Student: The target is a periplasmic heavy metal sensor from a Saprospiraceae bacterium: MLARIIFCMTMGVAFISTWAQDTKDPGDPLQEYLLPPEFIIEHQKAIDLSDGQKESIREVVKTAQSTFYDLQWYLKEQMDQFTSLLAAESVDEVKALQQLDKVLGIETKIKKAQMTLMIRVKNTLTPAQQKKLKEIRAGS
The starting minibinder is: DEENEEEIEEALDSFFQLMNGGSASYLGYSSELLEILIIFQFVYFQYLYTALDEDIDDDEIIEDVVKAAEEINPELSEKYDIEKYAKILLKRMR

Computed backbone of the complex, before any changes:
């Protein structure tokens, strides 16, 4: 049991790490529909971002920062508990899988918070501004 | 300290993969990497605020991030050179 759990963990960790390094390419399919907030803000003059739009984006970013910070600290604490459970010579399968469920649930909330930030920033833009940003990205 | 810079650059790559809404997962990340990602988050949001106002001042961002880390989690400031991490992320944002 321990050798199988360690093997699965090692393969899982190695796979995730290798996959993450290999996905440095900005070709993620979701990027066709959503742009990073920093890209939008860096090109604000090119799309003629209004003062009202800037204020809306500021409030979205402020909300996202608070939510994301709280979730990331909670994730770190729960990950520490998860790895502590797995470090035991004999791993308690029930407790470890319950802790994994908690970690995955927090990760889901973090990804939703990231998506919410990108959606809300996109929704402050007009269709013409969005089109212009996509043209700028395609020409880079 | 040169060895730490290479690890920090890997953490920086991981941070942007995560912030770009990619499918990367936190499950493979060590406790230290997760703490470094939180530091990068502080810097990232401060950068967004100043860039939005077209008033980017790296020294002001670094000062604010160091202050925030000391107020919220002083153990981070004791464990990590917050100013060093902030400079690295800001260099990448430019």
């Amino acid at each position: 049991m321990l050798a199988r759990i360690i093997f699965c963990m090692t393969m899982g960790v190695a796979f995730i790490s290798t996959w993450a390094q290999d996905t440095k390419d900005p070709g993620d399919p979701l990027q066709e529909y959503l742009l990073p907030p920093e890209f939008i803000i860096e090109h604000q003059k090119a799309i003629d971002l209004s003062d009202g739009q800037k204020e809306s984006i500021r409030e979205v970013v402020k909300t996202a920062q608070s939510t994301f910070y709280d979730l990331q600290w909670y994730l770190k604490e729960q990950m520490d508990q998860f790895t502590s459970l797995l470090a035991a010579e004999s791993v308690d399968e029930v407790k470890a899988l319950q802790q994994l469920d908690k970690v995955l649930g927090i990760e889901t909330k973090i990804k939703k918070a990231q998506m919410t930030l990108m959606i809300r920033v996109k929704n402050t833009l007009t269709p013409a501004q969005q089109k212009k940003l996509k043209e700028i990205r395609a020409g880079s | 300290d040169e060895e730490n810079e290479e690890e920090i650059e890997e953490a920086l790559d991981s941070f942007f993969q995560l912030m770009n809404g990619g499918s990367a997962s936190y499950l493979g990340y060590s406790s230290e990497l997760l703490e470094i990602l939180i530091i990068f988050q502080f810097v990232y949001f401060q950068y967004l605020y100043t860039a939005l106002d077209e008033d980017i001042d790296d020294d002001e961002i670094i000062e604010d991030v160091v202050k925030a880390a000391e107020e919220i989690n002083p153990e981070l400031s004791e464990k990590y050179d917050i100013e060093k991490y902030a400079k690295i992320l800001l260099k990448r944002m430019r």
Where do they meet?

Tutor: Mostly on the target's helices. The binder's second helix runs past target Ile41, Val61, Phe68 and Trp73, while the preceding loop lies near target Glu107 and Lys111. All structures and binding outcomes here are predictions, with nothing measured in a lab. Each variant is compared with the parent, the best design so far.

Student: What does Ala24Tyr do in that binder loop?

Tutor: The calculation is essentially indifferent, so the parent stays. The backbone still hydrogen-bonds to target Lys111, which needs no particular side chain. The ring gains packing on target Ile16, but binder Glu35 loses its salt bridge.

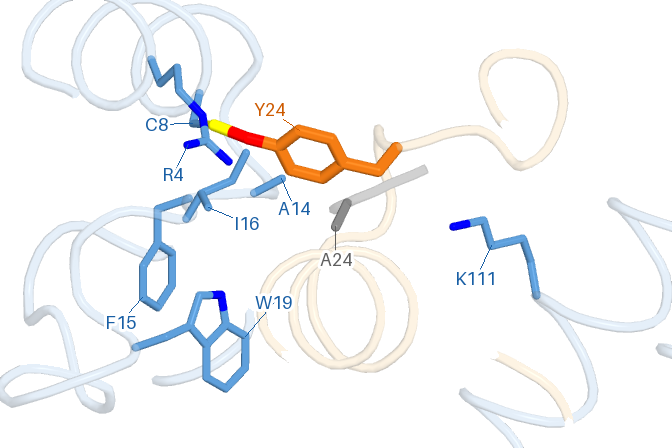
Ala24Tyr near target Ile16 and Lys111, with the old side chain gray, the new one orange and target residues blue. Only one of the repeated predictions is pictured each time, with dashes for its possible hydrogen bonds; the description keeps to bonds found in a majority of the models.

Student: And Ser25Leu + Glu35Arg + Phe42Arg?

Tutor: That is disfavored. Leucine cannot make serine's hydrogen bond to target Glu107, and Arg35 puts positive charge beside target Lys76, where glutamate made a salt bridge. Either could hurt. Arg42 still rests on target Tyr69.

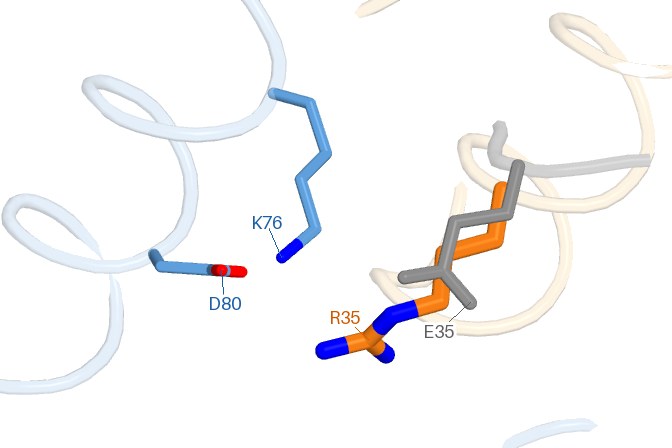
Glu35Arg with target Lys76 and Asp80.

Student: What about Gln41Thr, in the second helix?

Tutor: The calculation favors it, and it becomes the parent. Glutamine packed against target Phe68; threonine keeps that contact and also packs against and hydrogen-bonds to target Gln72. Its short side chain, bearing both a methyl and a hydroxyl, seems suited to this partly polar spot.

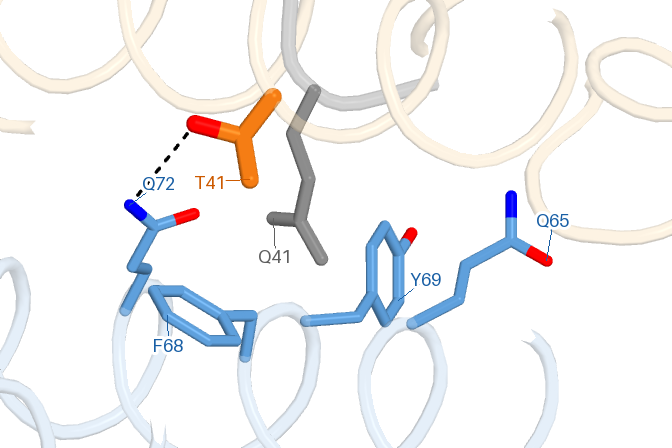
Gln41Thr with target Phe68 and Gln72.

Student: How does Glu35Ile + Phe45Ala + Leu48Gln fare?

Tutor: It is strongly disfavored, and the binder cannot be placed reliably. In the parent, Phe45 lies against target Val61, Phe68 and Leu117, and Leu48 against target Pro37 and Ile41. Shrinking one and making the other polar probably undermines this hydrophobic patch, though Glu35 changes too.

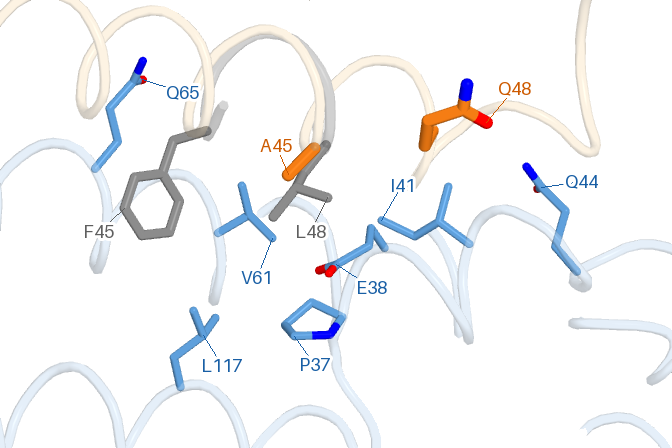
Phe45Ala and Leu48Gln, overlaid on the parent's pose, with target Ile41, Val61 and Leu117.

Student: What happens with Ser31Pro + Tyr44Leu + Met93Leu?

Tutor: The prediction hardly changes, so none is kept. The binder shifts, losing Ser31's hydrogen bonds to target Lys76 and Asp80 and Tyr44's to target Glu38, so these appear dispensable. Leu93 contacts target Glu38 as methionine did.

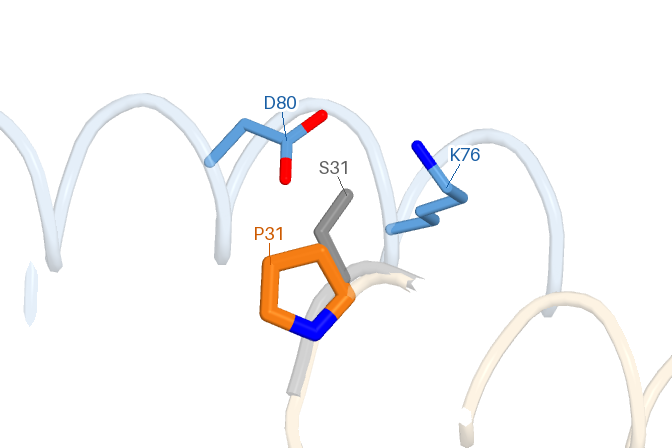
Ser31Pro with target Lys76 and Asp80.

Student: And Asn20Leu + Ile38Trp + Leu52Arg?

Tutor: Heavily disfavored, with no dependable model of the complex. Binder Asn20 was peripheral, but Ile38 nestled against target Tyr69, Gln72 and Trp73, where tryptophan may be too large. Arg52 would bring positive charge between target Lys54 and Arg58, where leucine packed.

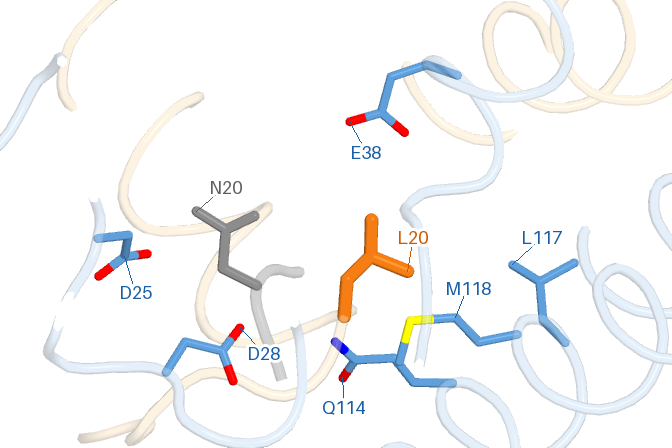
Asn20Leu, overlaid on the parent's pose, with target Asp28 and Gln114.

Student: What about Tyr26Arg + Leu37Lys + Leu52Gly?

Tutor: The calculation strongly disfavors it. The binder sits differently, and Lys37, like the leucine before it, makes little contact. Arg26 abandons tyrosine's packing on target Leu75 and Ile110, while glycine has no side chain to cover target Ile41 and Ile57. Two hydrophobic anchors probably fail together.

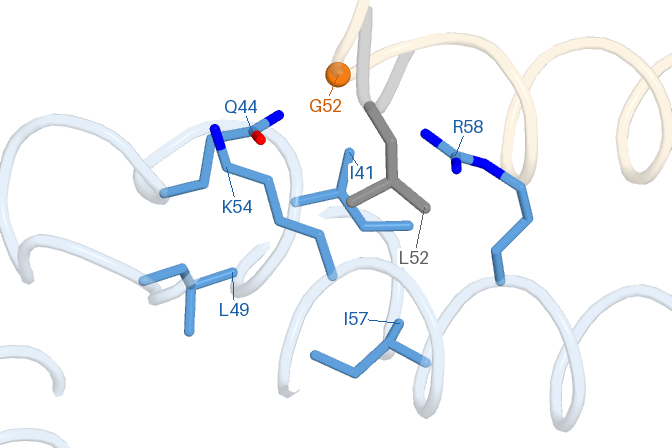
Leu52Gly with target Ile41, Lys54, Ile57 and Arg58.

Student: How about Gly22Tyr + Tyr26Lys + Phe45Tyr?

Tutor: This variant is disfavored. Neither Tyr22 nor Lys26 holds a steady contact, and the shifted loop loses hydrogen bonds to target Glu107 and Lys111. Tyr45 keeps most of phenylalanine's packing, apart from target Val61, so the loop is the likelier problem.

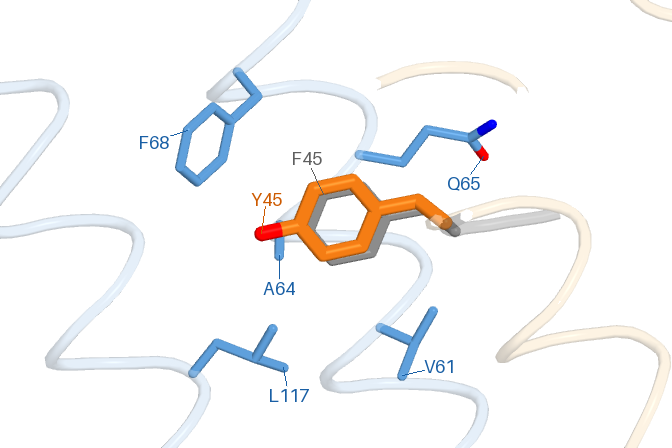
Phe45Tyr with target Val61, Phe68 and Leu117.

Student: And Leu27Ser + Phe42Asp + Leu76Ala?

Tutor: Disfavored, with the binder shifting. Ser27 makes a backbone hydrogen bond to target Glu107 but gives up packing on target Met79, Val103 and Leu104. Ala76 no longer reaches target Trp73, and binder position 42 stays marginal. Lost nonpolar contact may be the cost.

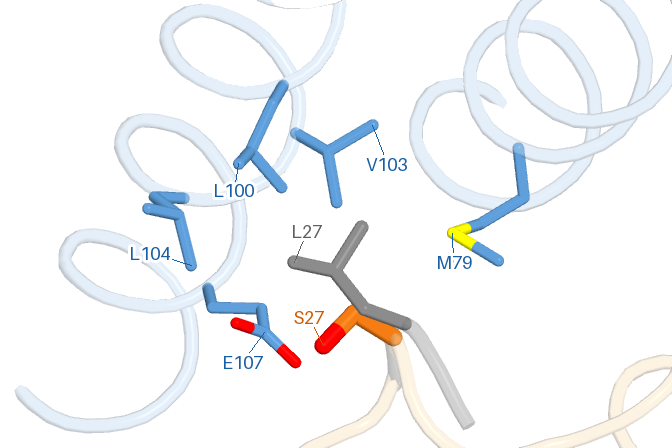
Leu27Ser with target Met79, Val103, Leu104 and Glu107.

Student: What does Leu27Val + Tyr49Leu + Asp58Ser do?

Tutor: It is favored, and all three join the parent. Val27 only grazes the patch leucine packed against. Leu49 retains target Val61 and Lys62 but leaves Arg58, and binder position 58 has no steady contact either way. These contacts don't explain the gain.

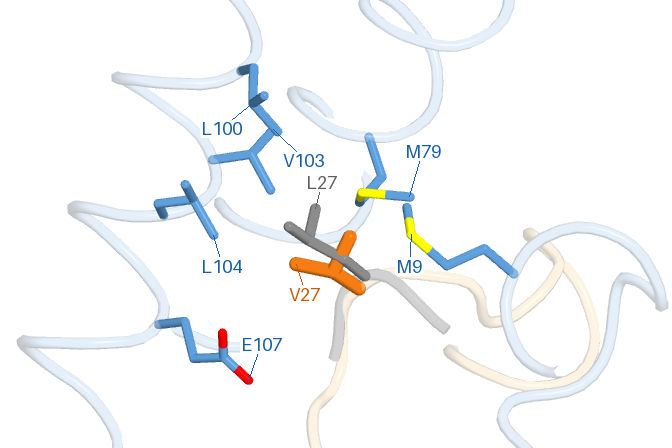
Leu27Val with target Met79, Val103 and Leu104.

Student: What about Gly28Val + Glu35Asp + Leu48Ile?

Tutor: The calculation disfavors it. Val28 stays off the target, and Asp35 preserves the salt bridge to target Lys76, though it leaves Trp73. Ile48 holds target Ile41 and Val61 but loses Pro37 and Glu38, suggesting that shape matters here alongside hydrophobicity.

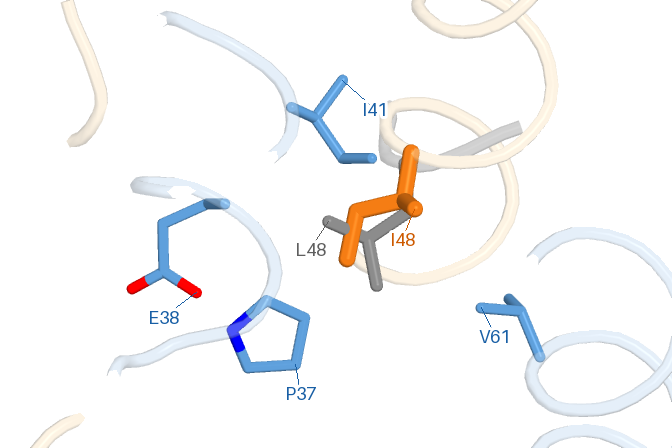
Leu48Ile with target Pro37, Glu38, Ile41 and Val61.

Student: How does Ile38Val + Leu52Ala + Glu54Asn fare?

Tutor: It is sharply disfavored. Val38 still packs in the shifted complex, but Ala52 merely brushes the surface leucine covered, and Asn54 loses the salt bridges to target Lys45 and Lys54. This end of the helix plausibly loses both packing and charge attraction.

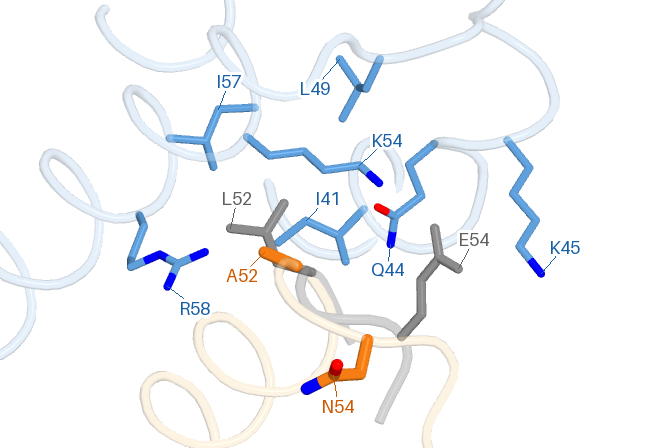
Leu52Ala and Glu54Asn with target Ile41, Lys45 and Lys54.

Student: And Phe16Trp + Tyr26Leu + Met93Leu?

Tutor: The calculation favors this set, which becomes the parent. Leu26 drops tyrosine's hydrogen bond to target Gln72 but keeps the packing on target Leu75 and Ile110 that arginine and lysine lost, so nonpolar character seems to be what counts. Trp16 remains peripheral, and Leu93 settles against target Glu38. No single substitution can take the credit.

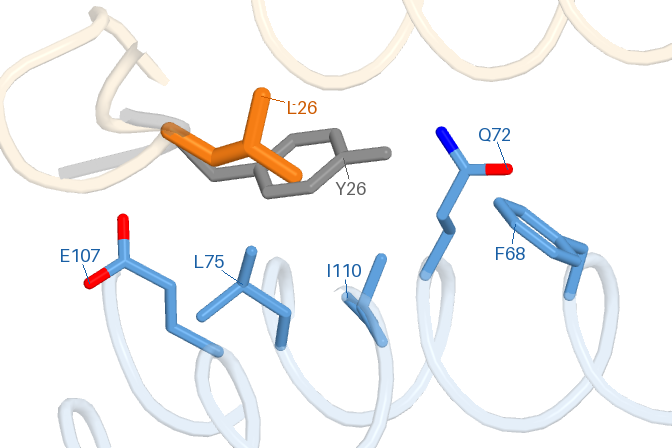
Tyr26Leu with target Gln72, Leu75 and Ile110.

Student: What happens with Ile38Gln + Tyr47Leu + Leu52Ile?

Tutor: It is disfavored. Gln38 keeps its neighbors and adds a hydrogen bond to the backbone of target Tyr69, while Leu47 loses a faint contact with target Glu38. Ile52 packs much like leucine but lacks its backbone bond to target Gln44. The binder shifts, perhaps reflecting a poorer fit.

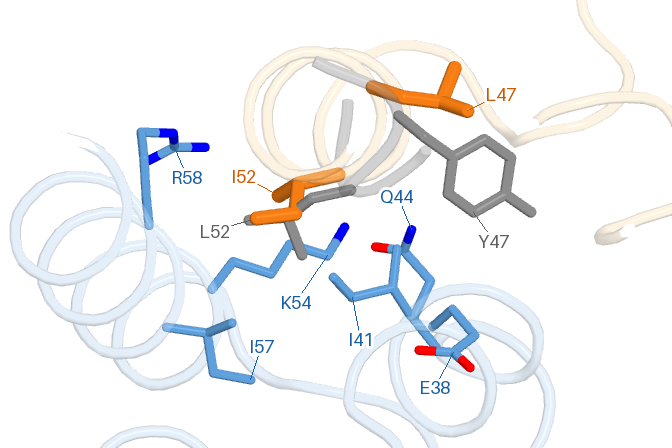
Leu52Ile and Tyr47Leu with target Glu38, Ile41 and Gln44.

Student: How about Glu5Asp + Ser23Asn + Phe42Lys?

Tutor: Neither favored nor disfavored, so the parent stands. Binder positions 5 and 42 have no stable contact before or after. Asn23 turns a glancing contact with target Lys111 into a hydrogen bond, but binder Leu26 leaves target Leu75, possibly offsetting it.

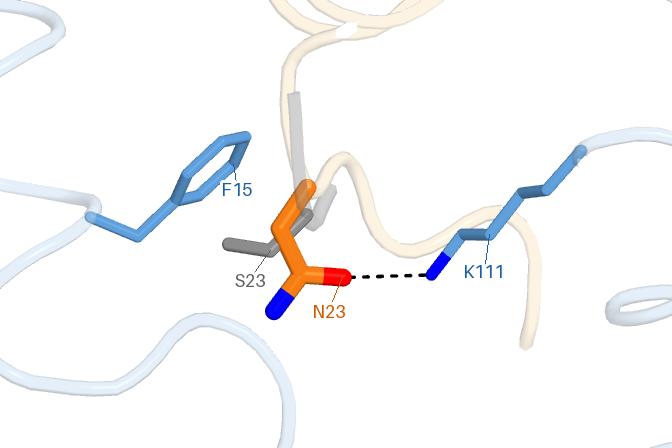
Ser23Asn with target Phe15 and Lys111.

Student: And Trp16Gln + Gly21Met + Leu52Asn?

Tutor: Strongly disfavored, leaving the binder's placement uncertain. Trp16 and Gly21 only skimmed the target, so suspicion falls on polar asparagine replacing leucine against target Ile41 and Ile57. Effects on the binder's own fold remain possible.

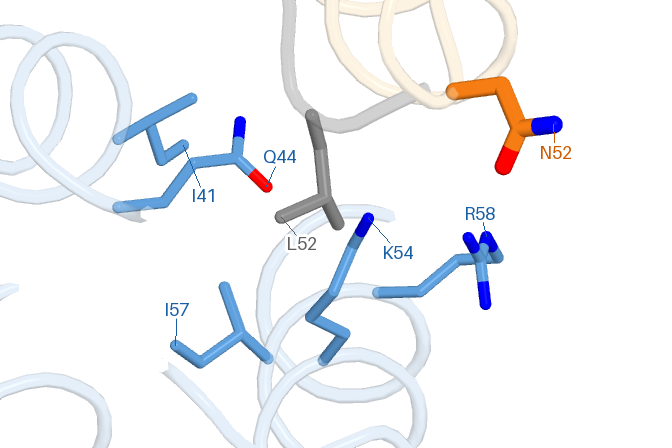
Leu52Asn, overlaid on the parent's pose, with target Ile41 and Ile57.

Student: What about Glu35Tyr + Leu37Met + Ile38Val?

Tutor: The calculation disfavors it by a wide margin. Tyr35 trades the salt bridge to target Lys76 for packing on Trp73, and Met37 loses a backbone hydrogen bond to target Gln72. Val38 keeps the same partners, though both variants containing it fare badly, so its smaller size may contribute.

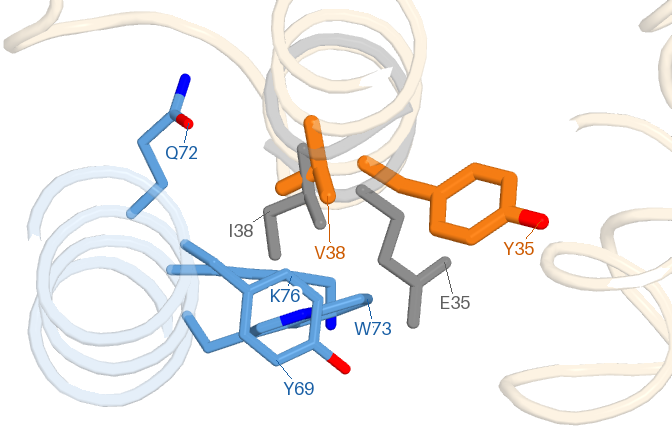
Ile38Val and Glu35Tyr with target Tyr69, Trp73 and Lys76.

Student: What does Ala24Gly + Ser25Val + Glu35Phe do?

Tutor: It is heavily disfavored. Gly24 keeps the backbone bond to target Lys111 but may loosen the loop. Val25 cannot make serine's hydrogen bond to target Glu107, and Phe35 cannot pair with target Lys76. Those lost polar partnerships probably contribute.

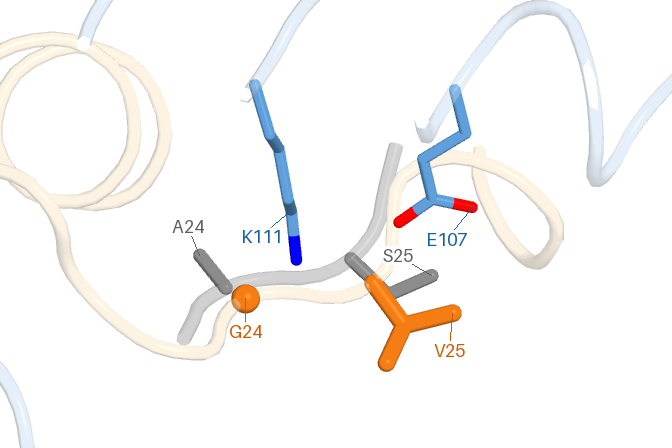
Ala24Gly and Ser25Val with target Glu107 and Lys111.

Student: Which design comes out best overall?

Tutor: The one carrying Phe16Trp + Tyr26Leu + Leu27Val + Gln41Thr + Tyr49Leu + Asp58Ser + Met93Leu. The calculation strongly favors it over the start and models its interface confidently. Its sequence is: DEENEEEIEEALDSFWQLMNGGSASLVGYSSELLEILIIFTFVYFQYLLTALDEDIDSDEIIEDVVKAAEEINPELSEKYDIEKYAKILLKRLR

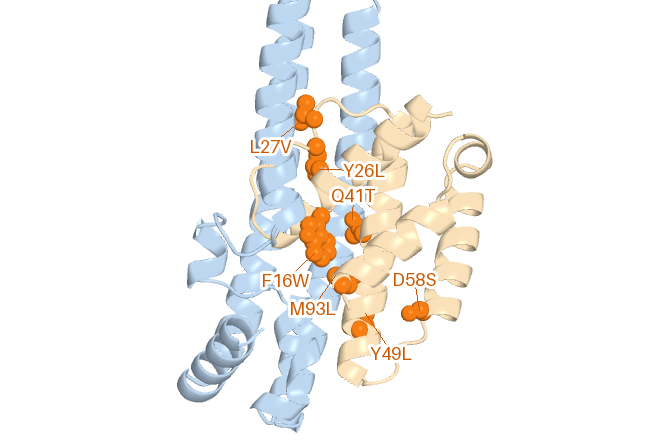
The final complex, with the target pale blue, the binder pale orange and side chains that differ from the start as orange spheres.

Student: So what does this target want from a binder?

Tutor: The predictions favor a well-fitted hydrophobic stripe along the second helix: Ile38 against target Tyr69 and Trp73, Phe45 against target Val61, Phe68 and Leu117, and Leu48 and Leu52 around target Ile41. In the loop, they favor a nonpolar residue at binder position 26, facing target Leu75 and Ile110, with backbone hydrogen bonds to target Glu107 and Lys111.

Among polar residues, the clearest case is Thr41 reaching target Gln72, the only favored substitution seen in isolation. Designs that keep Ser25 beside target Glu107, Glu35 beside target Lys76, and Glu54 beside target Lys45 and Lys54 also do better.

The predictions argue against positive charge at binder positions 26 and 35, small or polar residues at 52, and shrinking Phe45. Even conservative swaps at 35, 38, 48 and 52 appear only in disfavored variants, although always alongside other substitutions.